Designing an antibody Fv against a Flavobacterium HicB antitoxin

The target is a type II toxin-antitoxin system HicB family antitoxin from Flavobacterium, possibly a single domain of it: MKIIKIIVEETKDGFTAYADNIEGIYAGGDTLQEVKQSVLNAIRLLKENNTPENVPDVLKGDYQITYS

The starting design is an antibody Fv: VH: EVQLVESGGGLVQPGGSLRLSCAASGFTISSYRMHWVRQAPGKGLEWVAYIRPRRGKTYYADSVKGRFTISADTSKNTAYLQMNSLRAEDTAVYYCARRITFYSAGWTAADYWGQGTLVTVSS VL: DIQMTQSPSSLSASVGDRVTITCRASQSIHSALAWYQQKPGKAPKLLIYSASNLQSGVPSRFSGSRSGTDFTLTISSLQPEDFATYYCQQARDLVQLTFGQGTKVEIK

Structure prediction before any mutation:
């Protein structure tokens, strides 16, 4: 089981979120719930827009997402 | 189909005023973050202003603070840029741009831009 | 404020060449970077969002990558229609957009 750690930051107009161990994930929202949905959408698009070879290893197989 | 159409550009003397419009179709501007970005002749892109119509939030580049006002009329699905105390350095093509929503992975970017309207500030 | 330093300011290349353009952020922006293409007389067109994600409808010869605060746009095999100016743009704080100064790509 791999862990994807999402860091959430408050900004001047909403929240942003990024992953330390995954390039290309940068999400946002007005609430934590919106941020979580944006993270899931970002992961889906990253997988759809890349060949399996180019998908980060952490996203291959089972993983759990944590928010801090 | 998403479209943004700027209008209101023209020739104005220094110290004058102009109001730019950005008419949106194919989406509701109240659901998005909107920007004005300008490009002086032969120069790069410069962010000017931001509006979030739903929350009434606005922000400006330091170069235009106190002189420019961004606004929106959601009933007309149109954003505006009121430009006062115009200077020669404000001469540029002015684009309006839509920021991708938070539900998209690309929210850090502007995915649709208008074709721009030229503002010339000259004696 | 975050500054974006783009290099080179211009380059010339032949059809089929691999072209690399870089942007450096003055501080960490994580993956909050986009790349745009602008042809003369036209509005910018989004190519890459969140550092490495290809926008829908953009040819696969375009790619983006990040190493720390250094970001790279690569065109794997330059085509005649790729003659344009390219801009990077950061958006870490959700409000301000900061652009690099641009890279003009000329076809030999």
């Amino acid at each position: 089981m791999k862990i994807i750690k999402i860091i959430v930051e408050e900004t001047k107009d909403g929240f942003t979120a990024y992953a330390d161990n995954i390039e290309g994930i940068y999400a946002g929202g007005d609430t934590l719930q919106e941020v979580k949905q944006s993270v899931l959408n970002a992961i889906r698009l990253l997988k759809e827009n890349n060949t399996p070879e180019n998908v980060p290893d952490v996203l291959k197989g089972d993983y759990q997402i944590t928010y801090s | 189909e998403v479209q943004l159409v700027e209008s209101g550009g023209g020739l104005v003397q220094p110290g004058g005023s102009l109001r730019l419009s950005c008419a949106a179709s194919g989406f509701t501007i109240s659901s998005y973050r909107m920007h004005w970005v300008r490009q002086a002749p032969g120069k790069g892109l410069e962010w000017v202003a931001y509006i979030r119509p739903r929350r009434g939030k606005t922000y400006y580049a330091d170069s235009v603070k106190g002189r420019f006002t961004i606004s929106a009329d959601t009933s007309k699905n149109t954003a505006y840029l009121q430009m006062n105390s115009l200077r020669a350095e404000d001469t540029a093509v002015y684009y309006c741009a839509r920021r991708i929503t938070f539900y998209s992975a690309g929210w850090t970017a502007a995915d649709y831009w208008g074709q721009g309207t030229l503002v010339t500030v000259s004696s | 404020d975050i500054q974006m330093t783009q290099s080179p300011s211009s380059l010339s290349a032949s059809v089929g060449d691999r072209v690399t353009i870089t942007c450096r952020a003055s501080q960490s922006i994580h993956s909050a970077l986009a790349w745009y293409q602008q042809k003369p007389g036209k509005a910018p067109k989004l190519l890459i969002y969140s550092a490495s994600n290809l926008q829908s409808g953009v040819p696969s010869r375009f790619s983006g990558s990040r190493s720390g605060t250094d970001f790279t746009l690569t065109i794997s095999s330059l085509q005649p229609e790729d003659f344009a100016t390219y801009y990077c743009q950061q958006a870490r704080d959700l409000v301000q957009l900061t652009f690099g100064q641009g890279t003009k790509v000329e076809i030999k």

The site includes a target loop from Thr11 to Gly14, strands carrying Glu9, Thr16, Tyr18 and Tyr26 to Gly29, loop residues Glu23, Gly24 and Asp30, and a helix bearing Ser38, Asn41, Ala42 and Leu45. Binder residues are marked VH or VL and numbered sequentially along each chain. All structures and outcomes here are model predictions, untested by experiment. Each variant is compared with the working design, the best so far.

What does VL p.Leu94Asn do in CDR-L3? It is predicted to be helpful and becomes the working design. Leucine rests against target Thr11, Gly14 and Thr16. Asparagine still touches both threonines and adds hydrogen bonds to Thr11 and the Asp13 backbone, suggesting that this polar loop suits an amide better than a hydrocarbon.

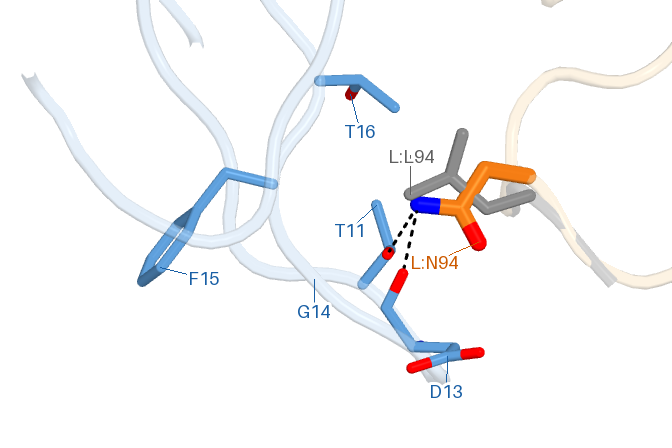
VL p.Leu94Asn beside target Thr11, Asp13 and Thr16, with the old side chain gray, the new one orange and target residues blue. Here and below, any dashes link polar atoms that lie close in one sampled model; the text goes by what most predictions agree on, which may be fewer bonds.

How does VH p.Arg33Gly/p.Arg54Gly/p.Trp107Asn fare? The prediction is harmful. Neither arginine holds the target firmly in the working design, but the CDR-H3 tryptophan covers target Thr16, Ala27 and Gly28, whereas asparagine reaches only Tyr26. Losing a broad ring over this flat strand surface is a plausible cause, though the replacements are not separated.

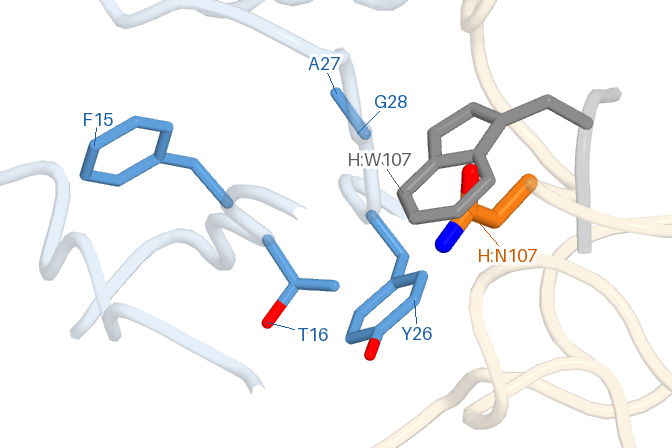
VH p.Trp107Asn with target Thr16, Tyr26, Ala27 and Gly28.

What follows from VH p.Arg52Ile in CDR-H2? This single replacement is predicted to be harmful. Arginine forms salt bridges with target Asp13 and Asp30, while isoleucine merely leans on Asp13. VH Arg54 picks up Asp30, but VH Tyr50, Lys57 and Tyr59 all lose contacts. The acidic pair appears to need positive charge here.

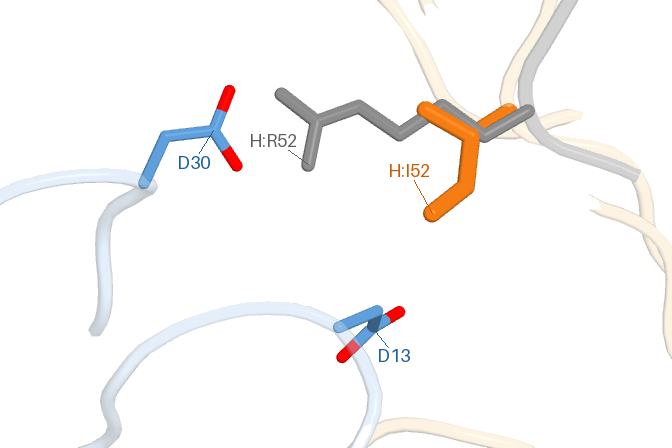
VH p.Arg52Ile with target Asp13 and Asp30.

And VH p.Ala105Thr in CDR-H3? It is predicted to be harmless, with no advantage, so alanine stays. Both residues sit against target Ala42, suggesting that the helix accommodates a slightly larger side chain without rewarding it.

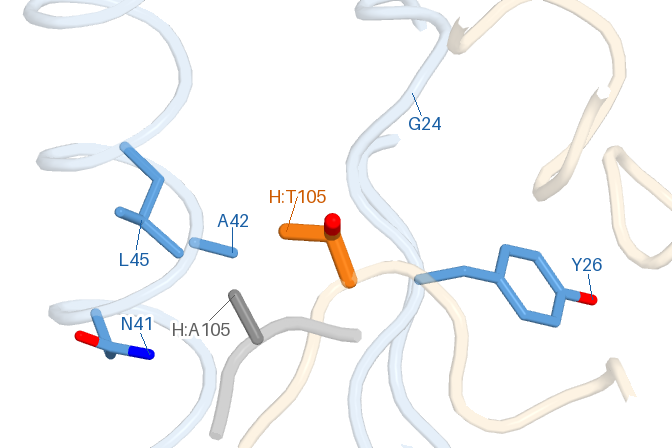
VH p.Ala105Thr near target Asn41, Ala42 and Leu45.

What comes of VH p.Tyr59Leu/p.Thr108Lys with VL p.Tyr49Arg? The set is predicted to be very harmful, and no reliable pose emerges. Beforehand, VH Tyr59 lies against target Lys12 and hydrogen bonds to its backbone, VH Thr108 touches Tyr26, and framework VL Tyr49 grazes Leu45. Leucine cannot make that hydrogen bond, but the cause remains unresolved.

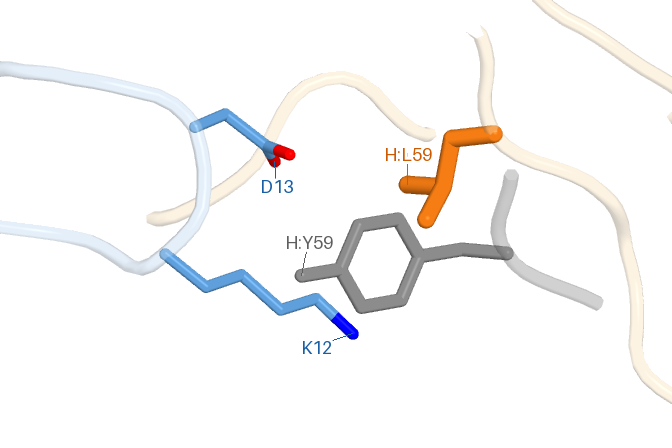
VH p.Tyr59Leu with target Lys12 and Asp13.

How about VL p.His30Tyr/p.Ser31Gln/p.Asn94Pro? Modelling finds it very harmful. In CDR-L1, tyrosine gains a hydrogen bond to target Tyr18 but loses histidine's contact with Tyr26, and glutamine gives up serine's bond to the Gly24 backbone. Proline keeps touching target Thr11 and Thr16 without asparagine's hydrogen bonds. It also constrains the loop, which may add to the cost.

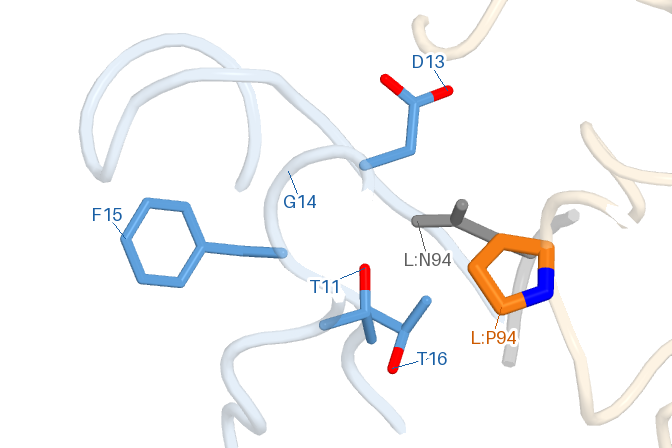
VL p.Asn94Pro with target Thr11, Asp13 and Thr16.

Where does VL p.Ala32Pro/p.Leu54Ile/p.Arg92Glu lead? To a harmless change in the prediction, and it is not adopted. Proline preserves alanine's contact with target Tyr26, and VL position 54 stays off the interface. Glutamate loses arginine's salt bridge to target Glu9 and backbone bond to Tyr26. These seem dispensable, or are offset by gains such as VH Arg55 pairing with target Asp13.

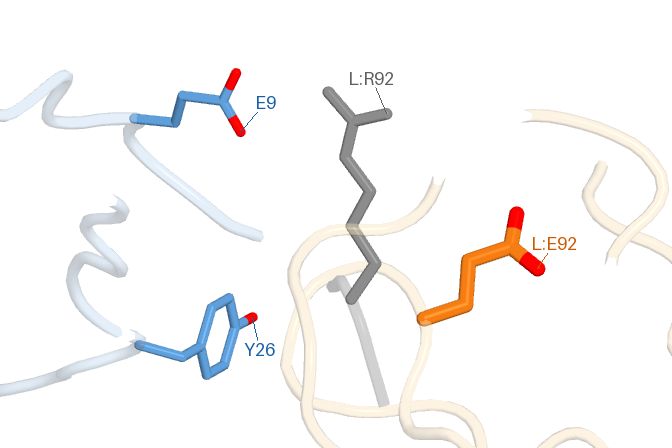
VL p.Arg92Glu with target Glu9 and Tyr26.

What is the effect of VL p.Tyr49Phe/p.Asn53Gly/p.Asp93Thr? It is expected to be harmful. Phenylalanine and glycine lose only glancing contacts around target Gly24, Leu45 and Leu46. Neutral threonine drops aspartate's salt bridge to target Lys12, the clearest loss, though not a proven cause.

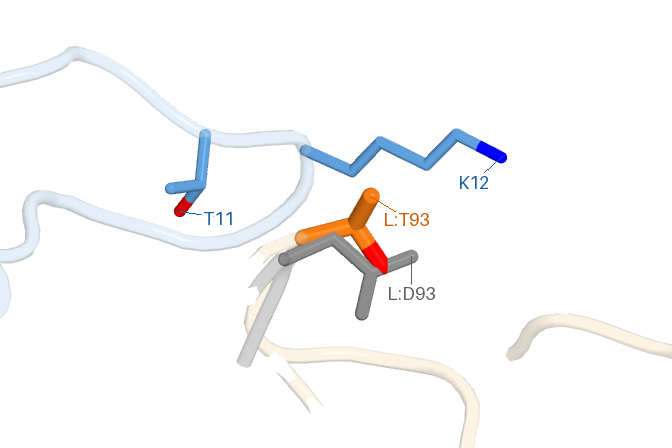
VL p.Asp93Thr with target Thr11 and Lys12.

What happens with VH p.Ala105Thr and VL p.Asn53Tyr/p.Ala91Asp? The combination is predicted to be harmless but no improvement. The larger CDR-L2 tyrosine reaches target Gly24, Leu46 and Asn49 and bonds to the Gly24 backbone. However, VL Ser31 loses its own bond there, VH Thr105 leaves target Ala42, and VL position 91 still only brushes Tyr26. Gains and losses may cancel.

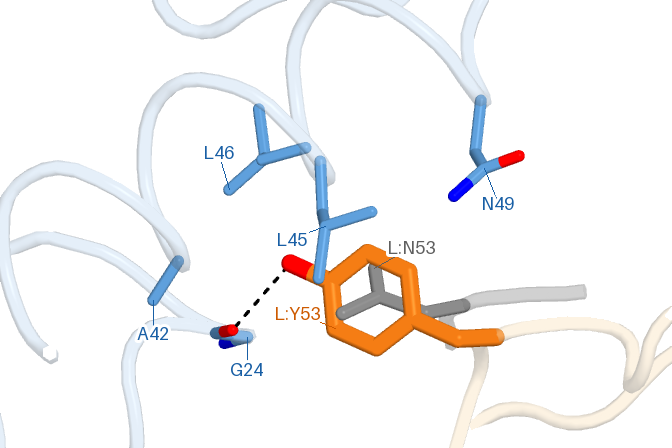
VL p.Asn53Tyr with target Gly24, Leu46 and Asn49.

How does the interface take VH p.Arg33Trp/p.Lys57Asn with VL p.Ala32Tyr? The predicted result is very harmful, with no trustworthy placement of the binder. Two positive charges near target Asp13 disappear, and a large ring replaces the methyl group against Tyr26. Lost attraction and crowding are both possible explanations.

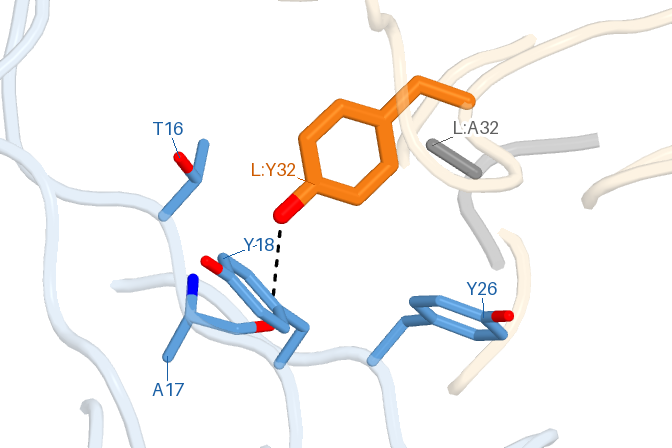
VL p.Ala32Tyr with target Thr16, Tyr18 and Tyr26.

What of VH p.Tyr50Asn/p.Phe102Leu with VL p.Ala32Thr? This variant comes out harmful in the model. The shorter asparagine loses tyrosine's hydrogen bond and packing with target Asp13. Leucine gives up phenylalanine's contact with Gly29 and backbone bond to Ser38, while threonine still meets Tyr26. The damage may therefore lie mainly in VH.

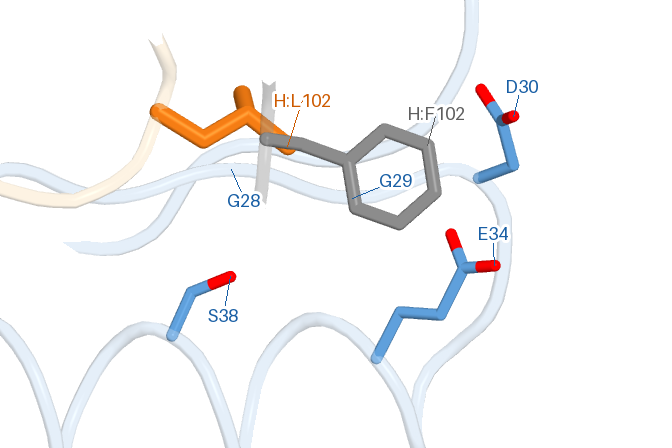
VH p.Phe102Leu with target Gly28, Gly29 and Ser38.

What does VH p.Arg33Gln with VL p.Arg92Asn/p.Val95Ala bring? A harmful change is predicted. Glutamine hydrogen bonds to target Asp13 and asparagine to Tyr26, but the salt bridge to Glu9 goes, and alanine scarcely reaches Lys12, which valine lies against. The new bonds apparently fail to repay the lost charge and packing.

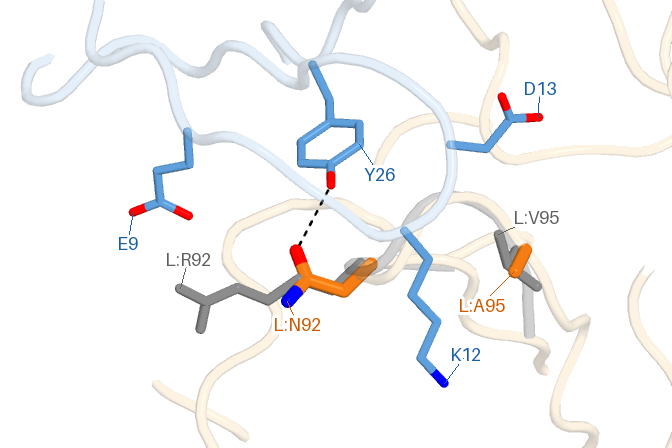
VL p.Arg92Asn/p.Val95Ala with target Glu9, Lys12 and Tyr26.

And VL p.Asp93Glu on its own? It is predicted to be harmless, and aspartate is retained. The longer glutamate loses the salt bridge to target Lys12 and only skims Thr11 and Lys12. That bridge thus seems nonessential, although nearby negative charge may still count.

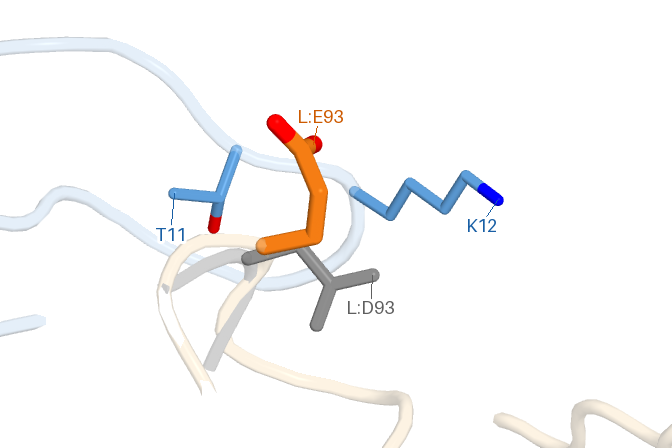
VL p.Asp93Glu with target Thr11 and Lys12.

How does VH p.Tyr50Phe/p.Tyr59Lys with VL p.Ser52Tyr compare? It is harmful by prediction. Lacking the hydroxyl, phenylalanine loses target Asp13. Lysine pairs with Asp13 but sets positive charge beside target Lys12, where tyrosine made a hydrogen bond. VH Arg52 also shifts from Asp13 toward Glu34. These disturbances seem to outweigh the new VL tyrosine's contacts with target Glu23 and Gly24.

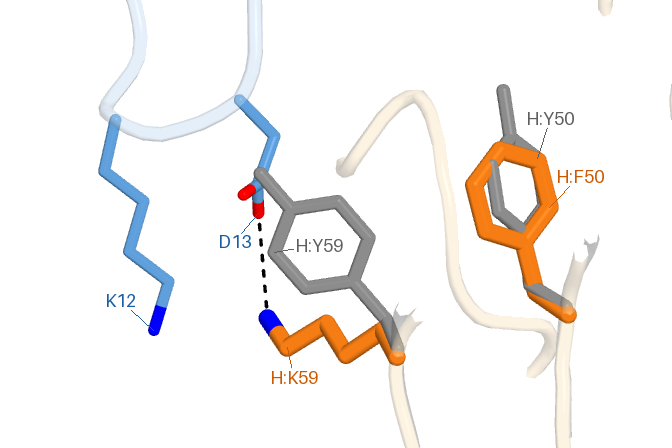
VH p.Tyr59Lys/p.Tyr50Phe with target Lys12 and Asp13, the old binder laid onto the new pose.

What results from VH p.Tyr59Gln with VL p.Ser31Ala/p.Ala91Ile? The model rates it harmful. Glutamine keeps little of tyrosine's hold on target Lys12, alanine cannot make serine's hydrogen bond to Gly24, and isoleucine comes no closer to engaging Tyr26. VL Asn94 also loses its bond to target Asp13, so a loosened grip on that loop may contribute.

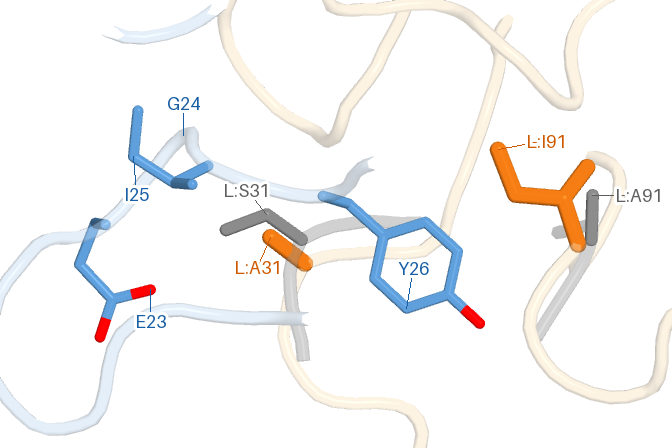
VL p.Ser31Ala/p.Ala91Ile with target Gly24, Ile25 and Tyr26.

What does VH p.Phe102Ser/p.Tyr103Phe/p.Ser104Asn do in CDR-H3? It is predicted to be helpful, and all three replacements enter the working design. Contact at VH position 102 moves from target Gly29 to Gly28, the new phenylalanine meets Gln37, and asparagine reaches Leu45 where serine had no steady partner. The loop may fit the helix better, even though backbone bonds to target Ser38 and Asn41 drop out. No single replacement can be credited.

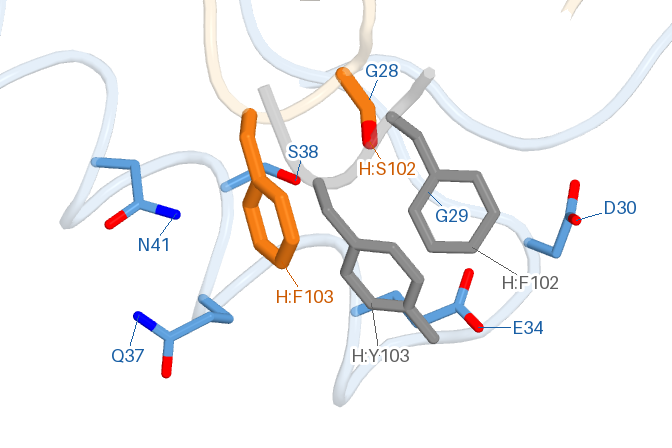
VH p.Tyr103Phe/p.Phe102Ser with target Gly28, Gln37, Ser38 and Asn41.

How does VL p.Asn94Gly turn out? Harmless, the model predicts, and asparagine stays. Glycine loses the hydrogen bonds to target Thr11 and Asp13, while VH Trp107 gains contact with Thr16 and Tyr26 and VL His30 bonds to Tyr18. Neighbors may compensate, or asparagine's earlier benefit may have come partly from removing leucine.

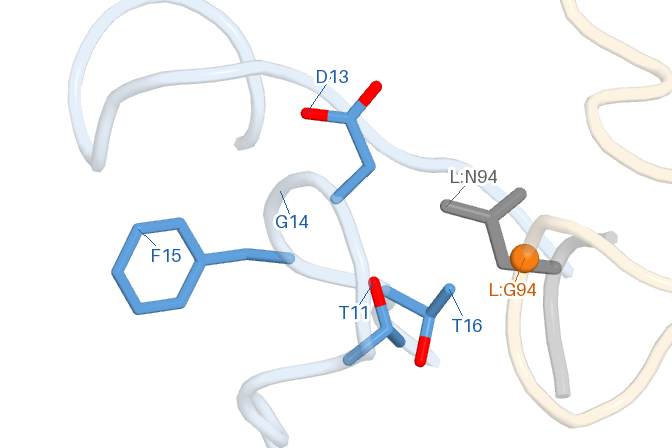
VL p.Asn94Gly with target Thr11, Asp13 and Thr16.

What about VH p.Lys57Arg/p.Thr58Ile with VL p.His30Ile? The set is predicted to be helpful and is carried forward. Arginine repeats lysine's contacts with target Lys12 and Asp13, VH position 58 has no steady contact, and VL Ile30 lies against Tyr18 and Tyr26 as histidine did. VL Asn94 trades its bond to target Asp13 for one to Thr16. A nonpolar residue may suit the two tyrosines, but the contacts do not clearly explain the gain.

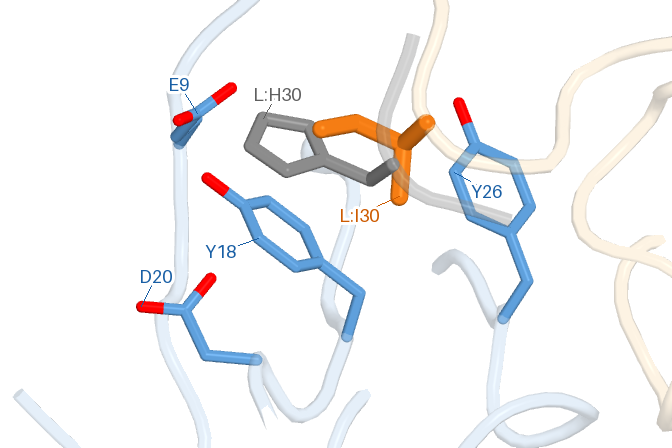
VL p.His30Ile with target Tyr18 and Tyr26.

That variant is the best overall, predicted to be far better than the start, with moderate confidence in its interface: VH: EVQLVESGGGLVQPGGSLRLSCAASGFTISSYRMHWVRQAPGKGLEWVAYIRPRRGRIYYADSVKGRFTISADTSKNTAYLQMNSLRAEDTAVYYCARRITSFNAGWTAADYWGQGTLVTVSS VL: DIQMTQSPSSLSASVGDRVTITCRASQSIISALAWYQQKPGKAPKLLIYSASNLQSGVPSRFSGSRSGTDFTLTISSLQPEDFATYYCQQARDNVQLTFGQGTKVEIK

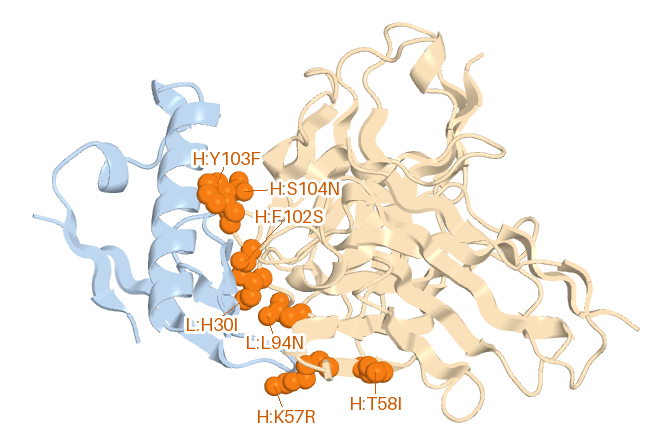
The whole final complex, with the target pale blue, the binder pale orange and side chains that differ from the start as orange spheres.

What does this target want from a binder? The predictions favor positive charge facing target Asp13 and Asp30, most clearly VH Arg52, joined in the final model by VH Arg33 and Arg55. They favor tyrosines at VH 50 and 59 and arginine or lysine at VH 57 around target Lys12 and Asp13. Across that loop, they prefer asparagine or glycine to leucine at VL 94, with an acid at VL 93 and valine at VL 95.

Along the strands, the favored design keeps VH Trp107 over target Gly28 and Gly29, VL Ile30 against Tyr18 and Tyr26, and a compact residue at VL 32. VH Ser102, Phe103 and Asn104 are favored as a group beside the helix.

The predictions argue against a hydrophobic replacement for VH Arg52. With less certainty, since the replacements come in combinations, they also discourage removing VH Tyr50, Tyr59 or Trp107, placing lysine beside target Lys12, or putting a large ring at VL 32 or proline at VL 94.